Designing a minibinder against a Nocardia type VII secretion target

The binder covered a long strip across the helices of a type VII secretion target from Nocardia. Leucines, valines and tyrosines made much of this surface greasy, with charged side chains along its edges.

Target sequence: MADRVHVETQQLRAVGGDLDGVAARIDAVLSKVKAASAAHWGKWGDDEFGDGFAEGDNGYVNSDRNLQAVLESKSALLRSYSTGLTDAATQLEAMEAANTDGFQH

Starting minibinder, 79 residues: SSEKALLKIIKAAQKALLNALKKVIGLIPAGEKKFKKAAKKKAKKLEKLIKKSSSIKDAAKVLNELDKVITSILQKILP

Co-folded model of the target and the binder:
């Protein structure tokens, strides 16, 4: 029972760290998308209307902004999930410690 | 093309999120056999969709689906 809880809390914390790592990778992808968007926007900047409506080759701008919003939301959610997993691990450890101490002394 | 280059960038994010999903599936208790099997099947389907993605819009949809599956698993595991 106690050994299983320790393995589970170690796994929860390990996955939490992995999710933080994935969030960092998504932030790096977001930075690349923003850099590409800035360069692309500069080349399209003489188009006053901006034809952001998704047609042929002009749908790129709207899809790019939508993609940036998606990437930002996924990075933020992964970090919140990491916090949730770490908190769950801490709660399980506190419950096990309290139960064990109640019988030790 | 700009779209092809951007798709290449997005696939890195899709693969990272798929890896996160596989890690979260590992947290599903062995006693939850049906749920764990369904989650693994969904991950394989999403992995195939990553390979098939040919538009930025489809790639964003796959990112959203990956997130929905991760959220569903975590809501069941977390209090």
């Amino acid at each position: 029972m106690a050994d299983r809880v320790h393995v589970e809390t170690q796994q929860l914390r390990a996955v939490g760290g992995d999710l933080d790592g994935v969030a960092a990778r998504i932030d790096a992808v977001l930075s690349k998308v923003k850099a590409a968007s800035a360069a692309h926007w500069g080349k399209w900047g003489d188009d006053e209307f901006g034809d952001g409506f998704a047609e042929g080759d002009n749908g790129y701008v709207n899809s790019d902004r939508n993609l940036q919003a998606v990437l930002e939301s996924k990075s933020a959610l992964l970090r919140s999930y990491s916090t949730g997993l770490t908190d769950a691990a801490t709660q399980l450890e506190a419950m096990e410690a309290a139960n064990t101490d109640g019988f030790q002394h | 093309s700009s779209e092809k280059a951007l798709l290449k960038i997005i696939k890195a994010a899709q693969k990272a999120l798929l890896n996160a999903l596989k890690k979260v599936i590992g947290l599903i208790p062995a006693g939850e056999k049906k749920f764990k099997k369904a989650a693994k099947k969904k991950a394989k389907k999403l992995e195939k969709l990553i390979k098939k993605s040919s538009s930025i819009k489809d790639a964003a949809k796959v990112l959203n689906e990956l997130d929905k599956v991760i959220t569903s698993i975590l809501q069941k595991i977390l209090p």

The binder's first helix ran from the target's His40 to its Gln11, while its third helix stretched from the target's Tyr60 towards Leu85. All structures and binding effects here were predicted by computer, with no experimental measurements. Each design made one substitution in the template, the best binder so far, and was compared with it.

The first design changed alanine 13 to leucine and ranked about the same. Alanine had touched the target's Val29, and leucine also reached Arg25 and Ile26. Binder residues Ile9, Ala20 and Val24 lost contacts, perhaps cancelling the gain, and alanine stayed.

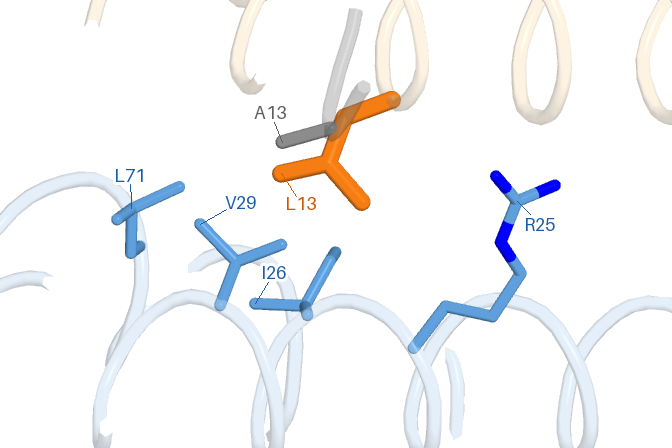
Alanine 13 to leucine near the target's Arg25, Ile26 and Val29, with the old side chain gray, the new one orange and target residues blue. Each close-up shows one of several predicted models, with close polar atoms joined by dashes; the text follows the consensus of the predictions, so the two can differ.

Alanine 16 to tryptophan also left predicted affinity essentially unchanged. The ring kept alanine's contact with the target's Arg25 and added Ile26, but the binder's Leu6, Ile9 and Ala13 lost contacts. The bulk seemed tolerable without being useful, and was not kept.

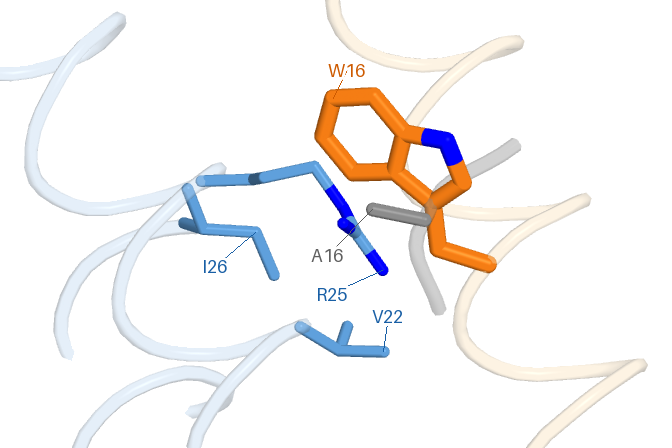
Alanine 16 to tryptophan beside the target's Val22, Arg25 and Ile26.

With aspartate 67 to glutamate, in the third helix, predicted affinity was higher. Glutamate preserved the salt bridge to the target's Lys74, and also packed against Leu77 and hydrogen-bonded to Tyr81. Its extra carbon probably let the same charge reach more partners. This became the template.

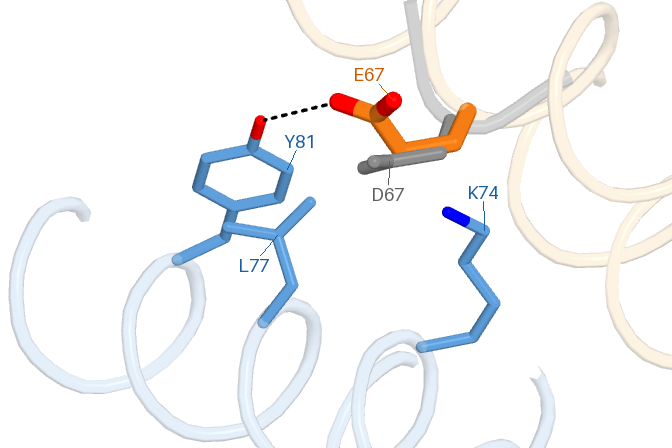
Aspartate 67 to glutamate with the target's Lys74, Leu77 and Tyr81.

Lysine 23 to glutamate, in the first helix, ranked worse. Lysine had formed a salt bridge with the target's Asp18. The binder now settled in a different pose, with glutamate by the target's Val29 and paired with Lys32. Repulsion from Asp18 may have disfavored the original placement.

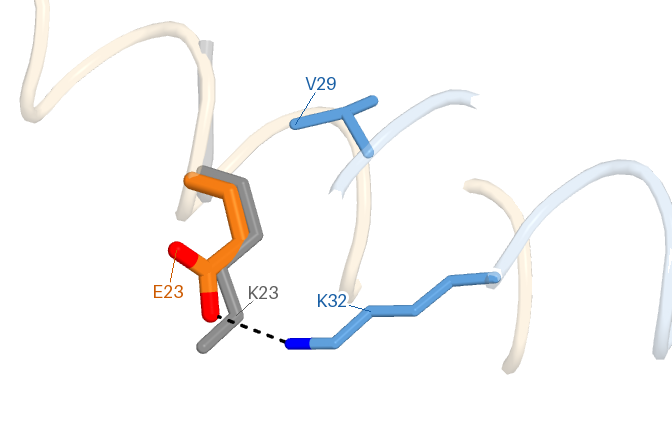
Lysine 23 to glutamate near the target's Val29 and Lys32, with the old binder laid onto the new pose.

Changing glutamate 67 to phenylalanine lowered predicted affinity. The ring lay against the target's Lys74, Leu77 and Leu78, but could make neither the salt bridge to Lys74 nor the hydrogen bond to Tyr81. Nonpolar packing apparently could not replace them, so glutamate remained.

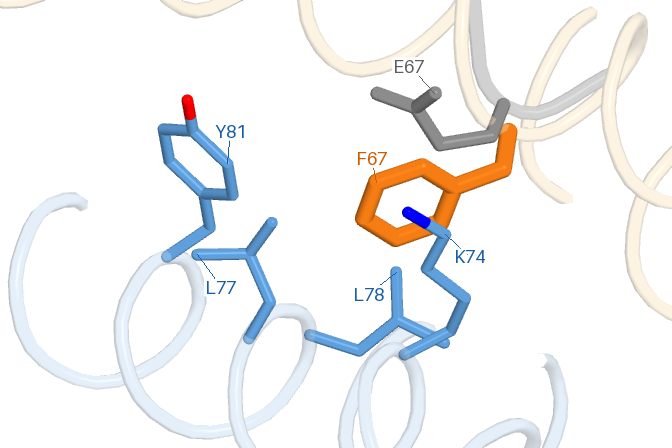
Glutamate 67 to phenylalanine among the target's Lys74, Leu77, Leu78 and Tyr81.

Leucine 6 to isoleucine, early in the first helix, ranked worse. Leucine had rested on the target's Val33, whereas isoleucine met Tyr60, and the binder's Val24 lost touch with the target's Leu19. The two side chains are the same size, so shape was the likely issue.

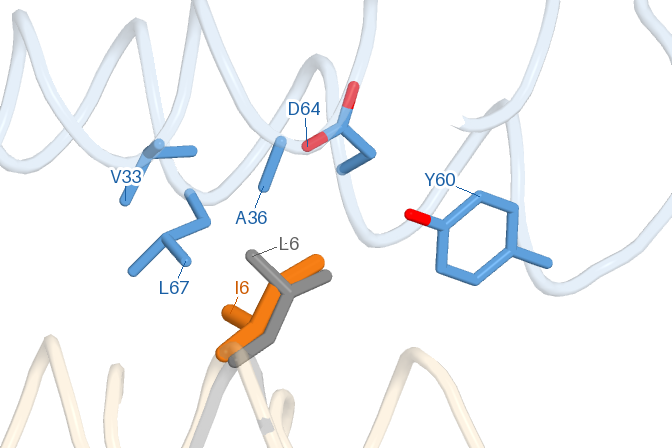
Leucine 6 to isoleucine near the target's Val33, Tyr60 and Leu67.

For leucine 27 to arginine, predicted affinity was far lower, and the binder could not be placed reliably. Leucine had nestled among the target's Gln11, Leu12, Val15 and Leu85. That mostly nonpolar patch probably had no way to accommodate a long, charged side chain.

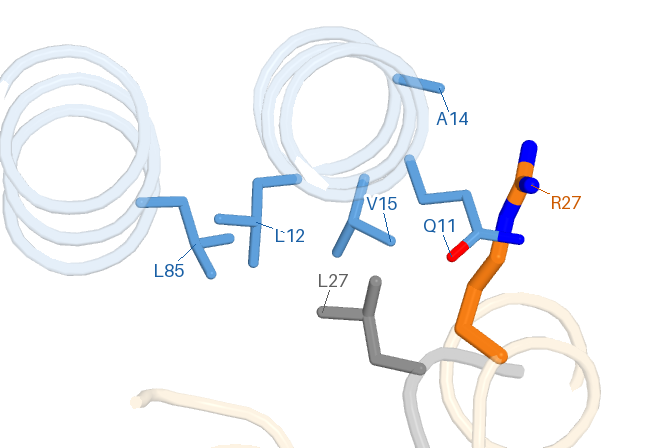
Leucine 27 to arginine by the target's Gln11, Leu12, Val15 and Leu85.

The design with lysine 23 to tyrosine ranked far worse, and its position on the target was uncertain. Like glutamate earlier, tyrosine removed the positive charge that had paired with the target's Asp18. Together, the two results suggested that this salt bridge helped hold the helix in place.

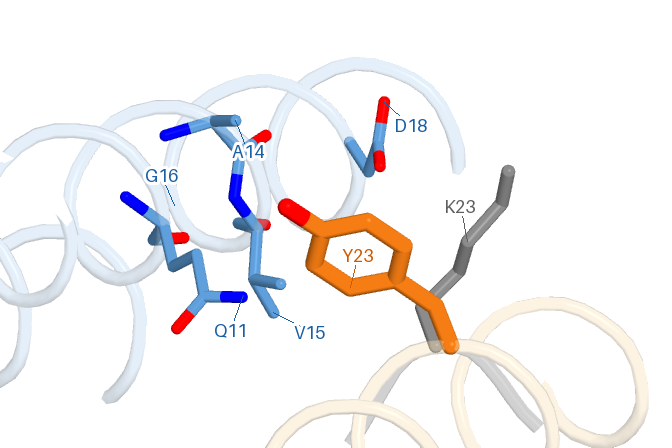
Lysine 23 to tyrosine near the target's Val15 and Asp18, with the variant laid onto the earlier design's pose.

Serine 2 to lysine gave much lower predicted affinity. Serine had only grazed the target's His40 and Tyr60, while lysine packed against His40. That small change in contacts did not explain so large a drop.

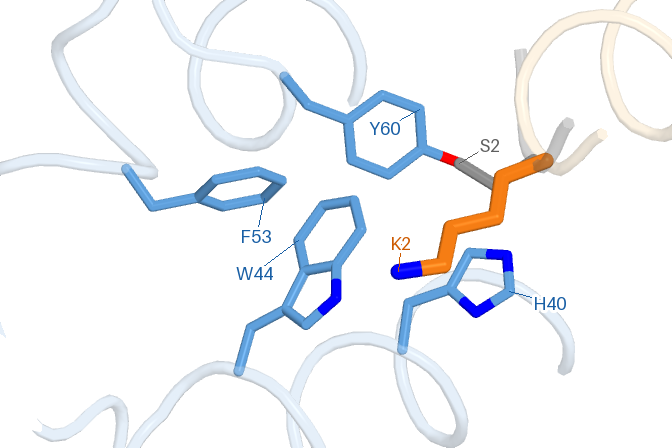
Serine 2 to lysine near the target's His40, Trp44, Phe53 and Tyr60.

Alanine 60 to asparagine, in the third helix, ranked far worse and yielded no dependable model of the complex. Alanine had just brushed the target's Val70. Asparagine is larger, more polar and less suited to helices, any of which could have mattered.

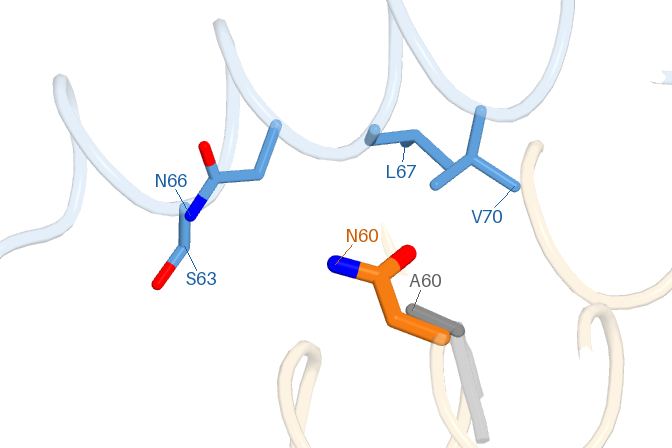
Alanine 60 to asparagine facing the target's Ser63, Asn66, Leu67 and Val70.

Predicted affinity was lower with leucine 63 to isoleucine. The new side chain kept leucine's contact with the target's Val70 and added Lys74, while the binder's Val24 came away from the target's Leu19. These contacts offered no clear cause, and leucine stayed.

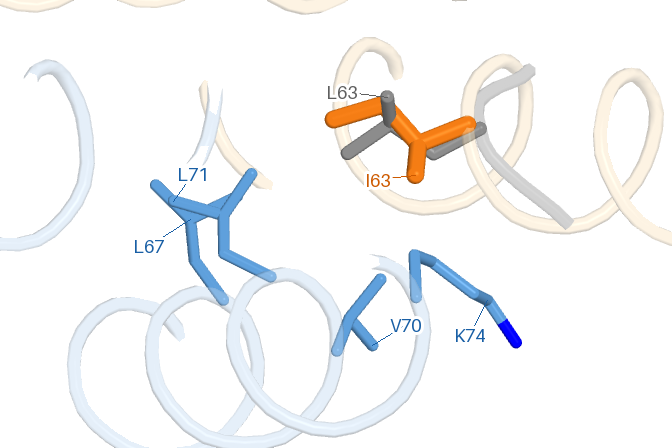
Leucine 63 to isoleucine near the target's Val70, Leu71 and Lys74.

Alanine 60 to tyrosine ranked worse. The ring covered the target's Leu67 and Val70, where alanine had made little contact, but the binder's Leu6, Ala13 and Ile56 lost partners. Taken with asparagine, this suggested that a small side chain let the helices seat better.

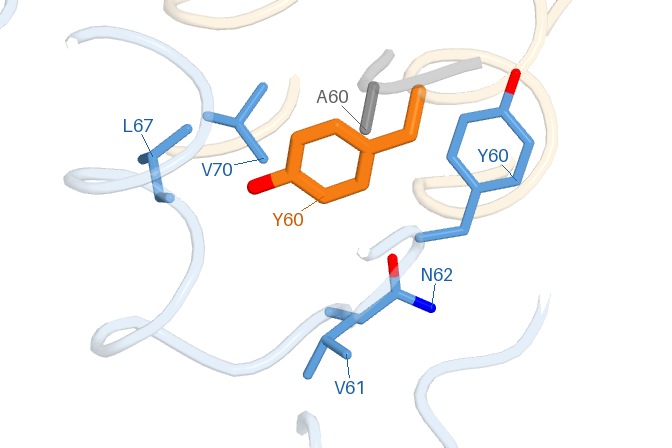
Alanine 60 to tyrosine in the binder, near the target's Tyr60, Leu67 and Val70.

After alanine 16 to serine, predicted affinity was far lower and the binding pose was unresolved. Alanine had lain against the target's Arg25. Since tryptophan had been tolerated here, size was an unlikely cause; serine's polarity or weaker helix preference seemed more plausible.

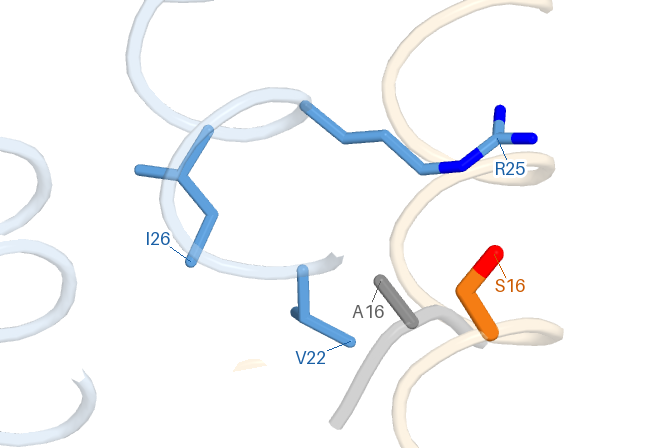
Alanine 16 to serine beside the target's Val22, Arg25 and Ile26.

Asparagine 19 to glutamate, in the first helix, ranked better. Asparagine had only skimmed the target's Val22, but glutamate formed a salt bridge with Arg25. The binder's Ile56 also picked up the target's Phe53. The new charge pair was the likeliest reason for the gain, and this design became the template, carrying Glu19 and Glu67.

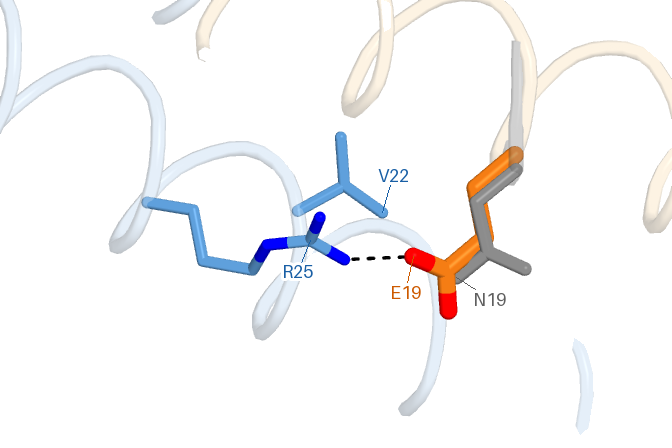
Asparagine 19 to glutamate with the target's Val22 and Arg25.

Leucine 63 to valine made little difference to predicted affinity and was not kept. Like isoleucine, valine retained the target's Val70 and added Lys74, while the binder's Leu17 and Ile56 lost contacts. Why valine was tolerated when isoleucine was not remained unclear, though their templates differed.

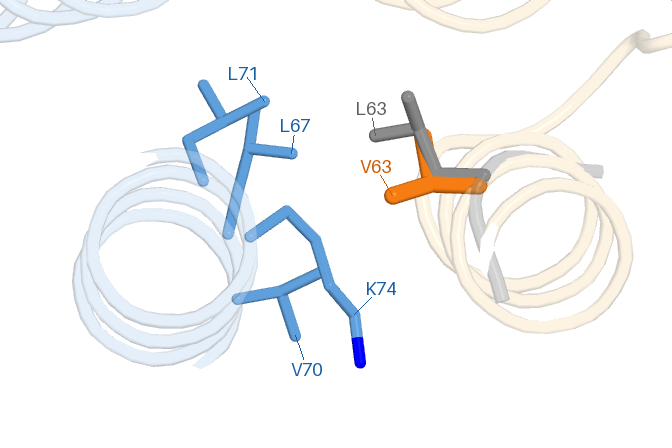
Leucine 63 to valine near the target's Val70, Leu71 and Lys74.

Threonine 71 to lysine, in the third helix, raised predicted affinity. Threonine had hydrogen-bonded to the target's Tyr81, whereas lysine packed against it. The binder's Glu67 now both packed against and hydrogen-bonded to that tyrosine, and its Asn64 packed against the target's Lys74. These gains apparently outweighed lost contacts with the target's Leu85 and Phe53, and the template took on Lys71.

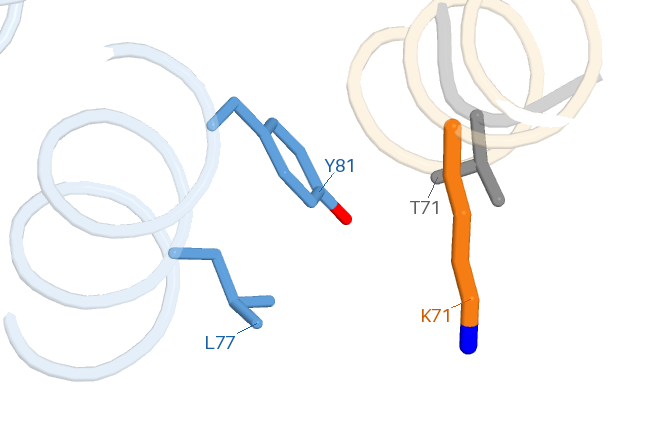
Threonine 71 to lysine beside the target's Leu77 and Tyr81.

Alanine 13 to isoleucine ranked far worse. Isoleucine reached beyond the target's Val29 to Ile26, Leu30 and Leu71, while the binder's Leu6, Ile9 and Ala16 lost their former partners and the start of the helix met the target's Trp44. Leucine had been neutral in an earlier template, so isoleucine's branching next to the backbone may have forced a poorer fit.

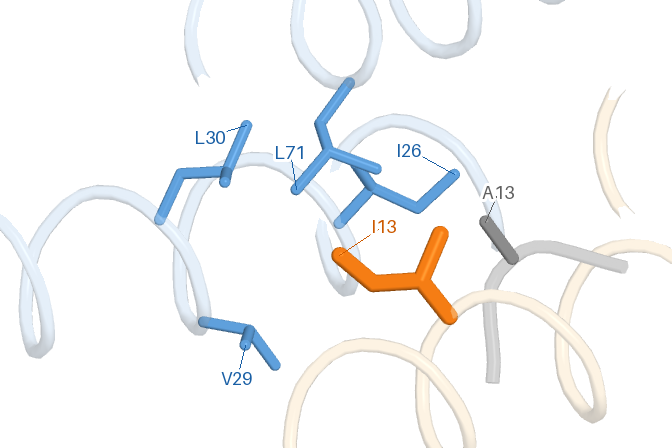
Alanine 13 to isoleucine among the target's Ile26, Val29, Leu30 and Leu71.

The best design overall combined aspartate 67 to glutamate, asparagine 19 to glutamate and threonine 71 to lysine. It ranked far better than the starting binder, and its interface was predicted with confidence.

Final sequence: SSEKALLKIIKAAQKALLEALKKVIGLIPAGEKKFKKAAKKKAKKLEKLIKKSSSIKDAAKVLNELEKVIKSILQKILP

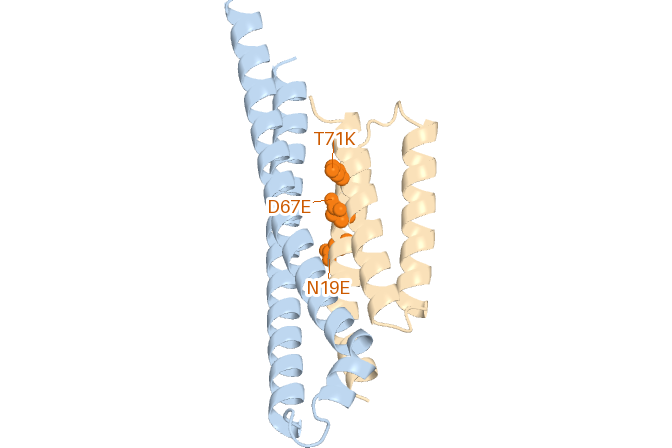
The final complex, with the target pale blue, the binder pale orange and the substituted side chains at 19, 67 and 71 as orange spheres.

The predictions favored a nonpolar core along this target. Binder Leu6 sat on the target's Val33 and Leu67, and binder Leu27 on its Leu12 and Val15. Binder residues Ile10, Leu17, Val24, Ile56, Ile70 and Leu74 added packing, though none was varied. Alanine was sufficient at binder positions 13, 16 and 60, where larger side chains added contacts without raising predicted affinity, and position 63 accepted leucine or valine.

Along the edges, the predictions favored long, charged binder side chains: Lys23 opposite the target's Asp18, Glu19 opposite Arg25, Glu67 between Lys74 and Tyr81, and Lys71 lying against Tyr81. They argued against removing the charge at binder position 23 or 67, and against arginine at 27, lysine at 2, serine at 16, asparagine or tyrosine at 60, and isoleucine at 6, 13 or 63.